The target was a DUF982 domain-containing protein from an unclassified Mesorhizobium.

Target sequence: MALHWFNPPVPVRTERPGIIRNVNNAEKAGEELMKWTKRGPCWDLAVRVCMAVIFDEMGAEEARKAFLAAAKEEGTLLPPNGK

Starting nanobody (VHH), numbered sequentially along the chain: QVQLQESGGGLVQPGGSLRLSCAASGFTSDISTMSWVRQAPGEGREWVSSIWTDDGTTYYADSVKGRFTIARDNVKNTLYLLMDSLKSDDTAVYYCARVSLSSFRPSWGQGTQVTVSS

Folding the sequences together gives this model.
Amino acid sequence: MALHWFNPPVPVRTERPGIIRNVNNAEKAGEELMKWTKRGPCWDLAVRVCMAVIFDEMGAEEARKAFLAAAKEEGTLLPPNGK
Amino acid sequence: QVQLQESGGGLVQPGGSLRLSCAASGFTSDISTMSWVRQAPGEGREWVSSIWTDDGTTYYADSVKGRFTIARDNVKNTLYLLMDSLKSDDTAVYYCARVSLSSFRPSWGQGTQVTVSS
């Protein structure tokens, strides 16, 4: 089965400091969401959109946008400038 | 593990009707979607319809709106697809599928053949 690729990937922090995970598809995004703790409105939407994208109901870009917002909500999204 | 088993496919004339069933077994989470996805010979998979198990909201592909109805029996955990006004373009193997919070890897049934031909 073909994966639902994000372009560009969404970079997030991992459990290990200094190690970055580049989330590059809706399937990995769903797995990443399950690790998170805040589970607010952006998380809920991202879960649902990722599920819909897995069945080709929605496009991968919708999951990428929703996942990005959920990553900001969780506080795990890496900023574009790390200074 | 969720196991899915489709039934109800067959040969039908254009304009006819069929009802597909999908028996689900195994555990379910609070948030999941169950879907019908079809694949015609020589083509990729095409999403047909989904139902959300938490709030019962339904969605349909434009190609089937007004002709197909998705429904779920919550007690039996059985998914249905009522297909009316069938066309030759609806000929495909129809798969039942589920994805849930416990895994973002979808579970698929084996498929049931629907053939619309005179």

All structures and binding effects described here were computed, and none was tested by experiment.

The first round made the swap S35D in the binder's CDR1, where serine had rested against target F55. In this variant, the predicted interaction with the target was weakened. The aspartate still touched F55 but lay near the target's negatively charged E57, so repulsion was a likely cause. Binder I31 also lost its contacts with target R48 and M51, and binder T33 lost F55. The starting design remained the template, the best design so far and the basis for the next swaps.

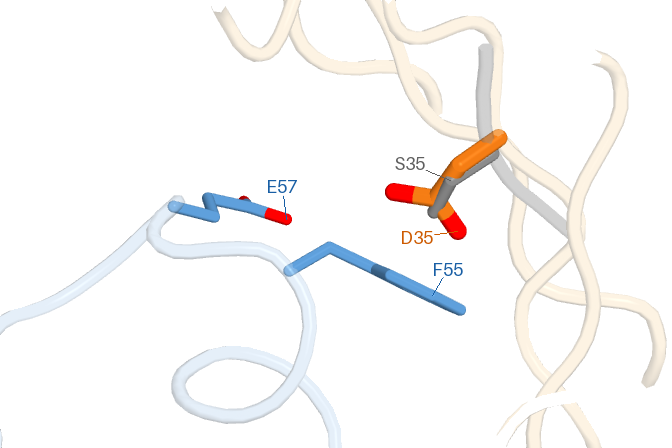
S35D beside target F55 and E57, with the old side chain in gray, the new one in orange and target residues in blue. These views use one predicted model apiece and draw its polar contacts as dashes; the description keeps to bonds found in a majority of the models.

Round 2 paired S100P with L101I in CDR3. S100 had only grazed target M51, whereas L101 had packed against M34, V47 and M51. Following these swaps, the binder was predicted to bind far more weakly, and it could not be placed reliably on the target. Proline restricts the backbone and isoleucine branches close to it, so either may have distorted the loop.

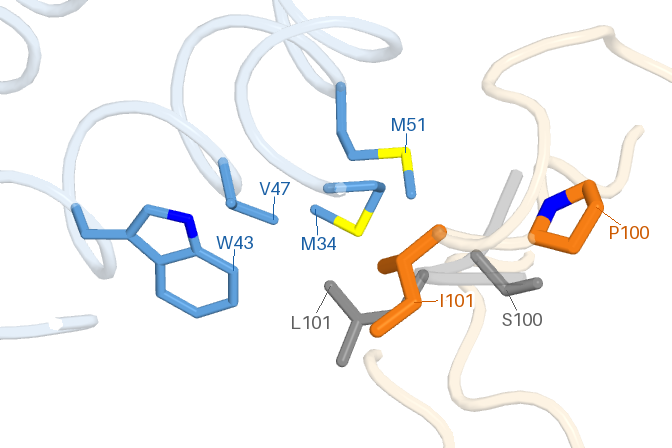
L101I and S100P with target M34, W43, V47 and M51.

Round 3 combined S50G in CDR2 with S100E. S50 had formed a hydrogen bond to target E57, and S100 had lain at the edge of M51. Predicted affinity fell sharply relative to the template, and no dependable binding geometry emerged. Glycine removed a hydroxyl and glutamate added a charge, but their effects could not be separated.

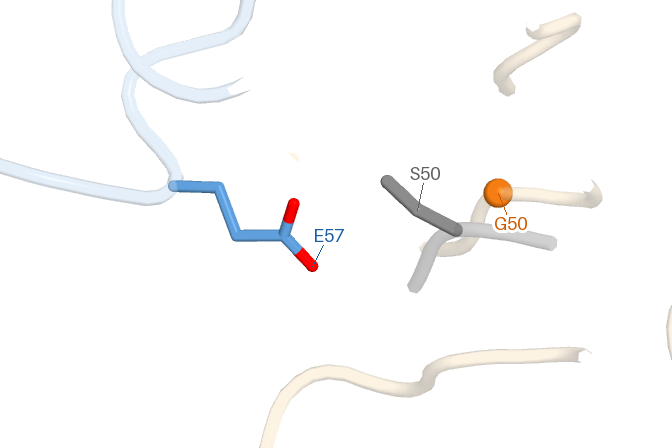
S50G next to target E57.

Round 4 introduced D54E and Y59Q in CDR2 and V99P in CDR3. D54 had made a salt bridge with target R48, Y59 had brushed E57, and V99 had sat against M51 and F55. The outcome was a large predicted loss of binding, with the binder's position left uncertain. A proline at a hydrophobic contact in CDR3 was a plausible culprit, though only one of three.

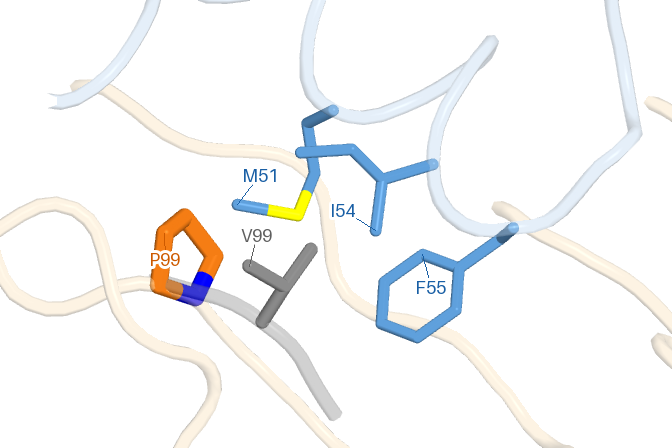
V99P with target M51, I54 and F55.

Round 5 made two CDR1 swaps, S32L and S35P. The first serine had scarcely reached target M51, and the second had contacted F55. The variant was modelled as a far worse binder than the template and gave no trustworthy complex. Proline may have disturbed the strand leading out of CDR1, or leucine may have been too large for position 32.

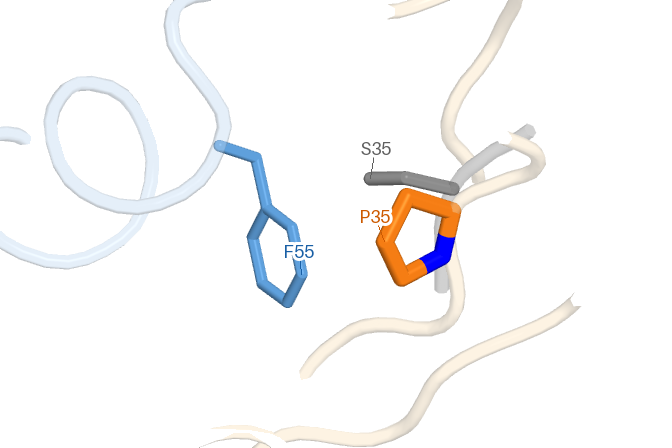
S35P beside target F55.

Round 6 tested I31E alone, replacing a CDR1 isoleucine that had leaned on target R48 and M51. In the I31E variant, the computed interaction was greatly weakened. The glutamate formed no salt bridge with R48 and merely skimmed M51, while binder S50 lost its hydrogen bond to target E57. The position seemed to need nonpolar packing, for which a nearby opposite charge was no substitute.

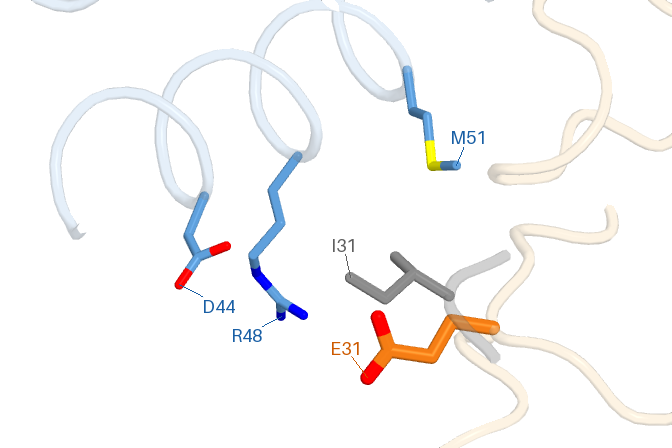
I31E with target D44, R48 and M51.

Round 7 took D54E by itself, lengthening the acidic side chain that had paired with target R48. Following this swap, the binder was expected to bind about as strongly as before. The glutamate held no steady contact, binder I31 came away from target R48 and M51, and binder F104 left V47. In apparent compensation, binder Y59 gained a hydrogen bond to R48 and packing against E57, and binder T33 reached M51. The template was kept, and the result pointed toward Y59Q or V99P as the trouble in round 4.

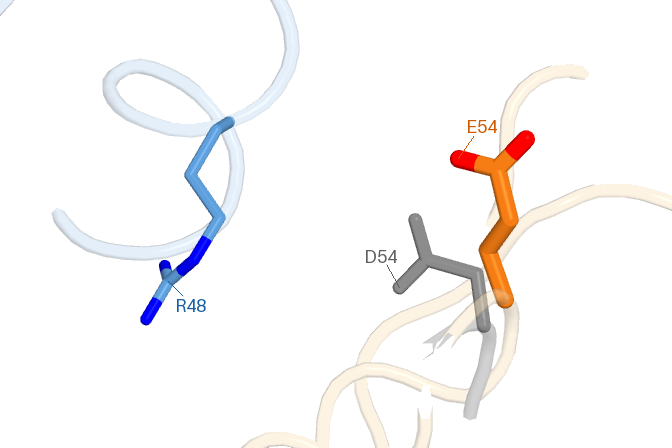
D54E near target R48.

Round 8 made the swap V99Y, at the CDR3 valine that had touched target M51 and F55. Predicted affinity dropped far below that of the template. No reliable pose was found, but the simplest inference was that an aromatic ring did not fit a space suited to compact valine.

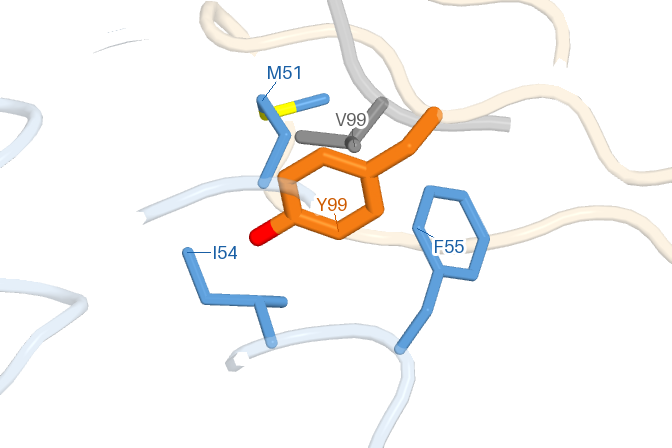
V99Y with target M51, I54 and F55.

Round 9 brought together S50L, V99K and F104S. S50 had bonded to target E57 and V99 had met M51 and F55, while F104 in CDR3 had covered a helical patch made of G30, M34, V47, C50, M51 and I54. The outcome was a severe loss of predicted binding, without a credible complex. Removing the ring and placing a charge against nonpolar residues were both likely to be costly, although no swap was isolated.

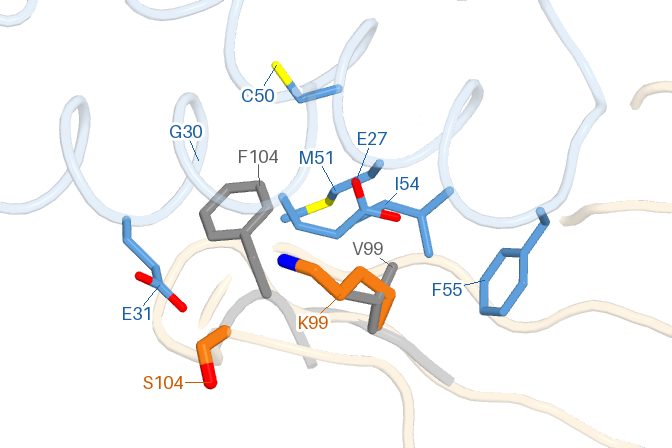
F104S and V99K, laid onto the template's pose, with target E27, G30, E31, C50, M51, I54 and F55.

Round 10 joined W52E in CDR2 to A97M in CDR3. The tryptophan had lain against target R48 and M51, and the alanine against F55. This variant was predicted to be a much poorer binder than the template, and its placement was unresolved. Glutamate gave up a broad aromatic surface, and methionine may have crowded F55. Either could have accounted for the loss.

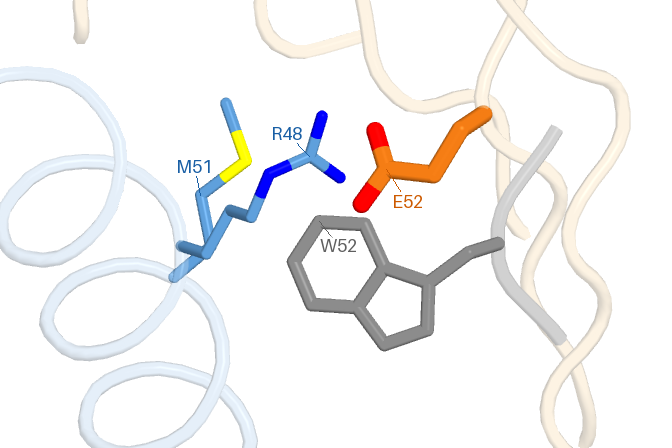
W52E beside target R48 and M51.

Round 11 combined I31Y with F104L. I31 had touched target R48 and M51, and F104 had spanned the patch around M34, C50 and I54. In this variant, the modelled interaction was much weakened, and no clear pose remained. Keeping hydrophobic character was apparently not enough: leucine may have underfilled one site, or tyrosine overfilled the other.

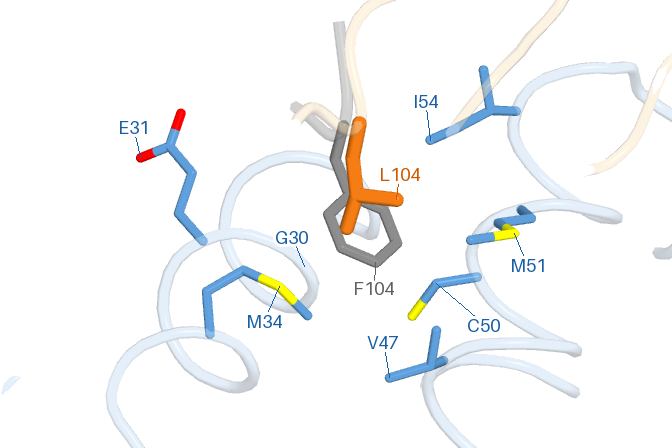
F104L with target G30, E31, M34, V47, C50, M51 and I54.

Round 12 tested S32V, at the CDR1 serine that had made only glancing contact with target M51. Following this swap, the binder was predicted to bind far more weakly and had no well-defined position. So faint a contact did not explain the result. The small serine may instead have supported the shape of its own loop.

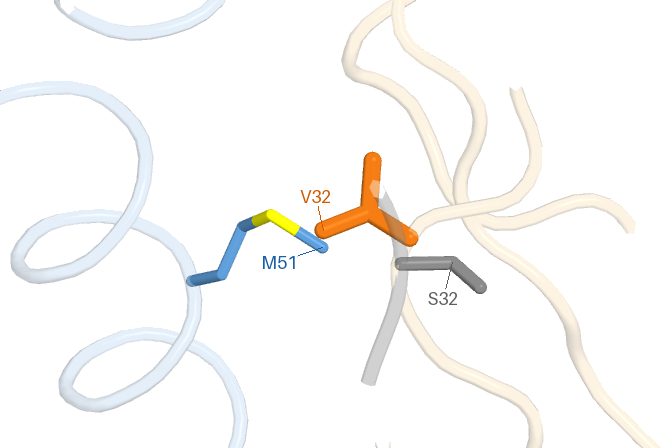
S32V near target M51.

Round 13 made the swap F104W, enlarging the ring that had covered target G30, M34, V47, C50, M51 and I54. Predicted affinity increased relative to the template. Tryptophan kept all those contacts, added E31 and donated a hydrogen bond to the backbone of G30. Elsewhere, binder T33 gained target M51, and binder S50 lost its bond to E57. The indole probably suited the patch because it offered both a wider nonpolar face and an NH group, which phenylalanine lacks. This variant became the template.

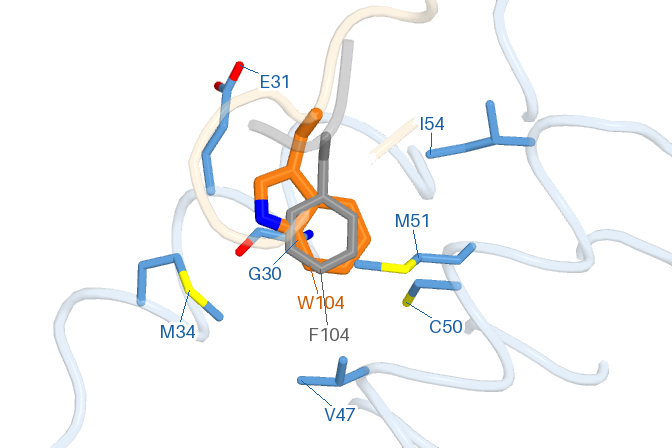
F104W with target G30, E31, M34, V47, C50, M51 and I54.

Round 14 paired T33L in CDR1 with W52F. In the new template, T33 had touched target M51 and F55, and W52 had touched R48 and M51. The outcome was a predicted gain in binding. Leucine retained threonine's partners and also reached target A52, while phenylalanine retained those of tryptophan. Binder D55 formed a salt bridge with R48 and framework V37 met target M1, although binder L101 lost M51. Leucine plausibly matched this nonpolar surface better, and the smaller ring may have made room for it, but the credit belonged to the pair. Both swaps were carried forward.

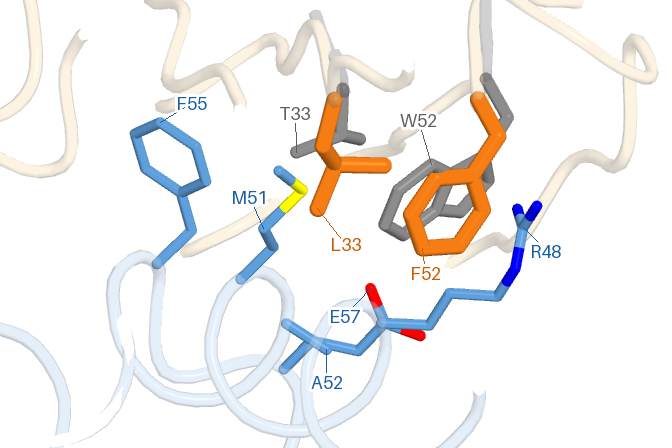
T33L and W52F with target R48, M51, A52, F55 and E57.

Round 15 changed CDR3 through A97G, R98I and S102R. A97 had packed against target F55, R98 had hardly touched it, and S102 had lacked a steady partner. The variant was computed to be a better binder than the template. G97 and I98 only grazed F55, and R102 made no lasting contact. Binder R105 gained target E27, while binder V37 lost M1 and binder F52 lost M51. These contacts did not readily explain the gain, which may have come from a change in loop conformation. All three swaps entered the template.

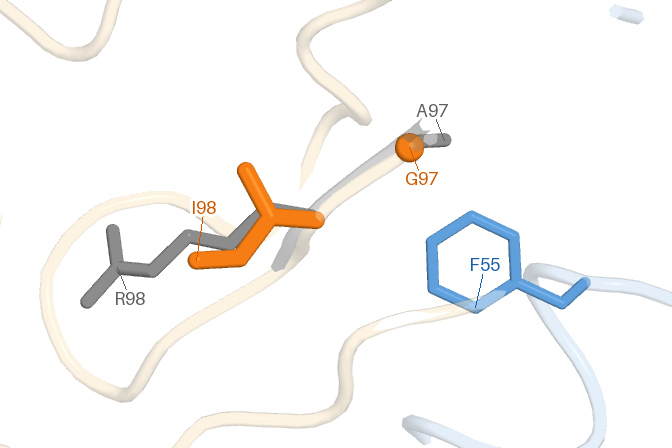
A97G and R98I beside target F55.

Round 16 introduced D54Q, S100D and R105L. D54 had been salt-bridged to target R48, S100 had brushed M51, and R105 in CDR3 had rested on L3 and E27. In this variant, the predicted interaction was weakened. Glutamine scarcely reached R48, aspartate stayed at the margin of M51, and leucine kept only E27. Binder I31, L33 and L101 lost target M51, A52 and V47, respectively, though binder F52 gained M51 and W104 gained E27. Since the salt bridge had been lost without penalty in round 7, the scattered loss of packing may have mattered as much. The template was unchanged.

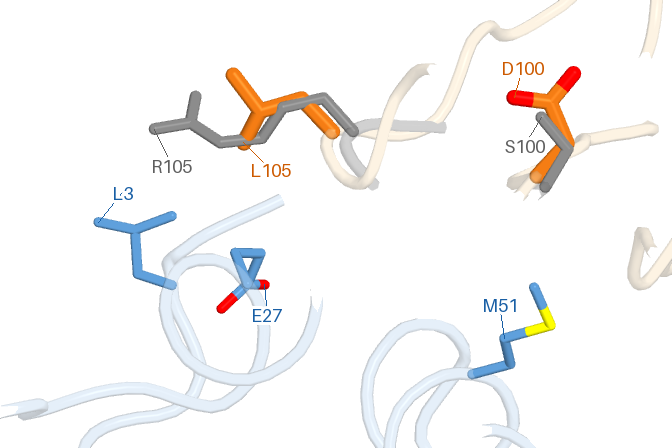
R105L and S100D with target L3, E27 and M51.

Round 17 combined S35R with R105S, at residues that had contacted target F55 in the first case and L3 and E27 in the second. Following these swaps, the binder was expected to bind far more weakly. Yet the new arginine packed against target F55 and E57, hydrogen-bonded to the F55 backbone and formed a salt bridge with E57. Binder I31 also gained target V47, and V99 gained I54. Against this, S105 held no steady contact, binder W47 lost F55, and binder Y59 lost E57. The arginine may have displaced its neighbors, or the removal of R105 may have outweighed the new bonds.

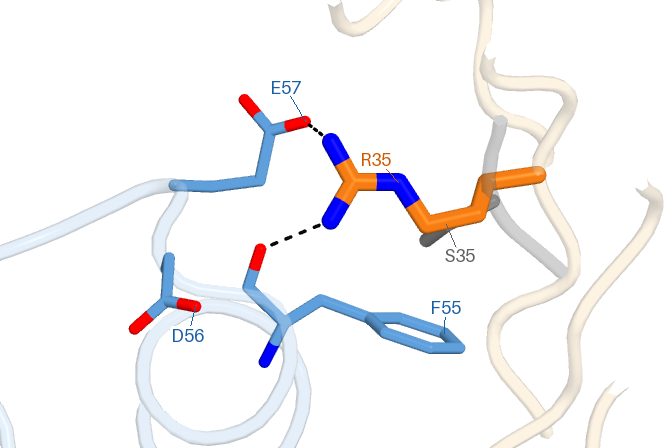
S35R with target F55, D56 and E57.

Round 18 tested S32I, again replacing the serine at the fringe of target M51. Modelled affinity decreased steeply relative to the template, and the complex could not be defined with confidence. As with valine, a larger nonpolar side chain seemed incompatible with this part of CDR1.

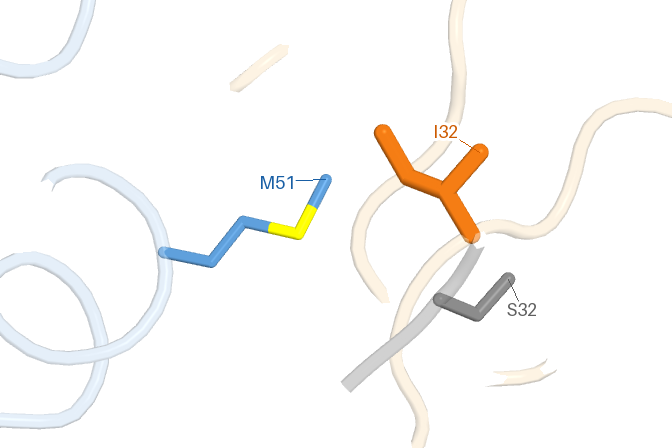
S32I near target M51.

Round 19 paired S32M with V99W. S32 had lightly touched target M51, and V99 had packed against M51 and F55. The outcome was a large predicted loss of binding, with no dependable pose. Both swaps added bulk where larger residues had already fared badly, so either could have been responsible.

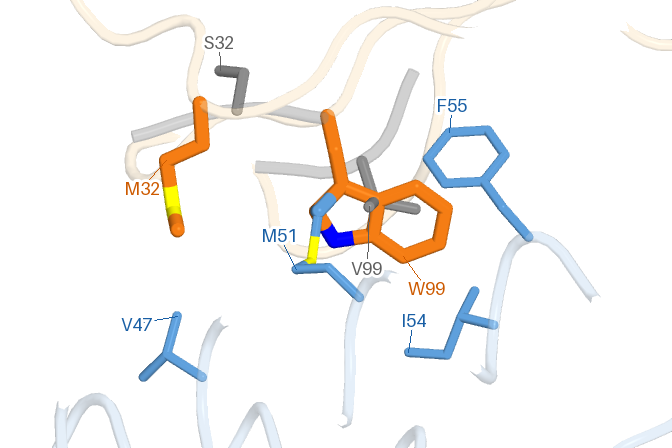
V99W and S32M with target V47, M51, I54 and F55.

The best design overall was the template from round 15, carrying T33L, W52F, A97G, R98I, S102R and F104W. It was predicted to bind far better than the starting nanobody, and its interface was modelled with confidence.

Final sequence: QVQLQESGGGLVQPGGSLRLSCAASGFTSDISLMSWVRQAPGEGREWVSSIFTDDGTTYYADSVKGRFTIARDNVKNTLYLLMDSLKSDDTAVYYCGIVSLRSWRPSWGQGTQVTVSS

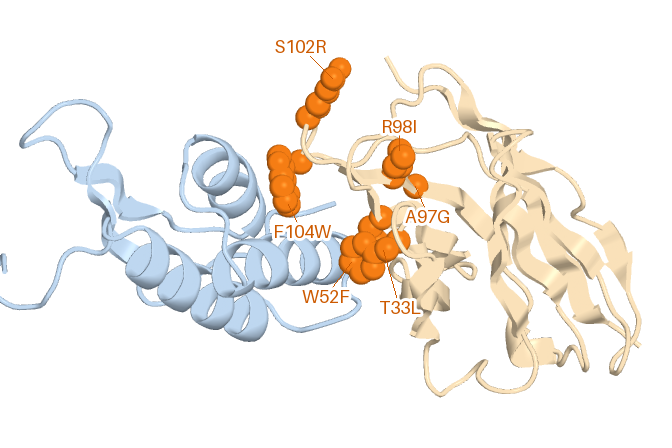
The whole final complex, with the target in pale blue, the binder in pale orange and the side chains that differ from the start as orange spheres.

The predictions favored a binder that covered the target's nonpolar helical surface around M51, I54 and F55 with closely fitted side chains. In CDR3, this meant tryptophan at 104, with its broad packing and hydrogen bond to the target's G30 backbone, supported by compact V99 and by L101 and P106. CDR1 contributed aliphatic residues at 31 and 33, the latter favored together with phenylalanine at 52, while framework W47 and W108 helped enclose target F55. Around this core, binder D54 and D55 paired with target R48, binder Y59 met E57, and binder R105 lay against L3 and E27. Binder G97, I98 and R102 were favored as a set, despite little direct contact.

The predictions argued for keeping serine at binder positions 32 and 35, and against an acid at 31 or 35 or a large ring at 99. Prolines at 35, 99 or 100 and smaller residues at 104 were also disfavored, though only ever in combination with other swaps. On the whole, extending well-fitted hydrophobic packing did more for predicted binding than placing new charges near the target's R48 or E57.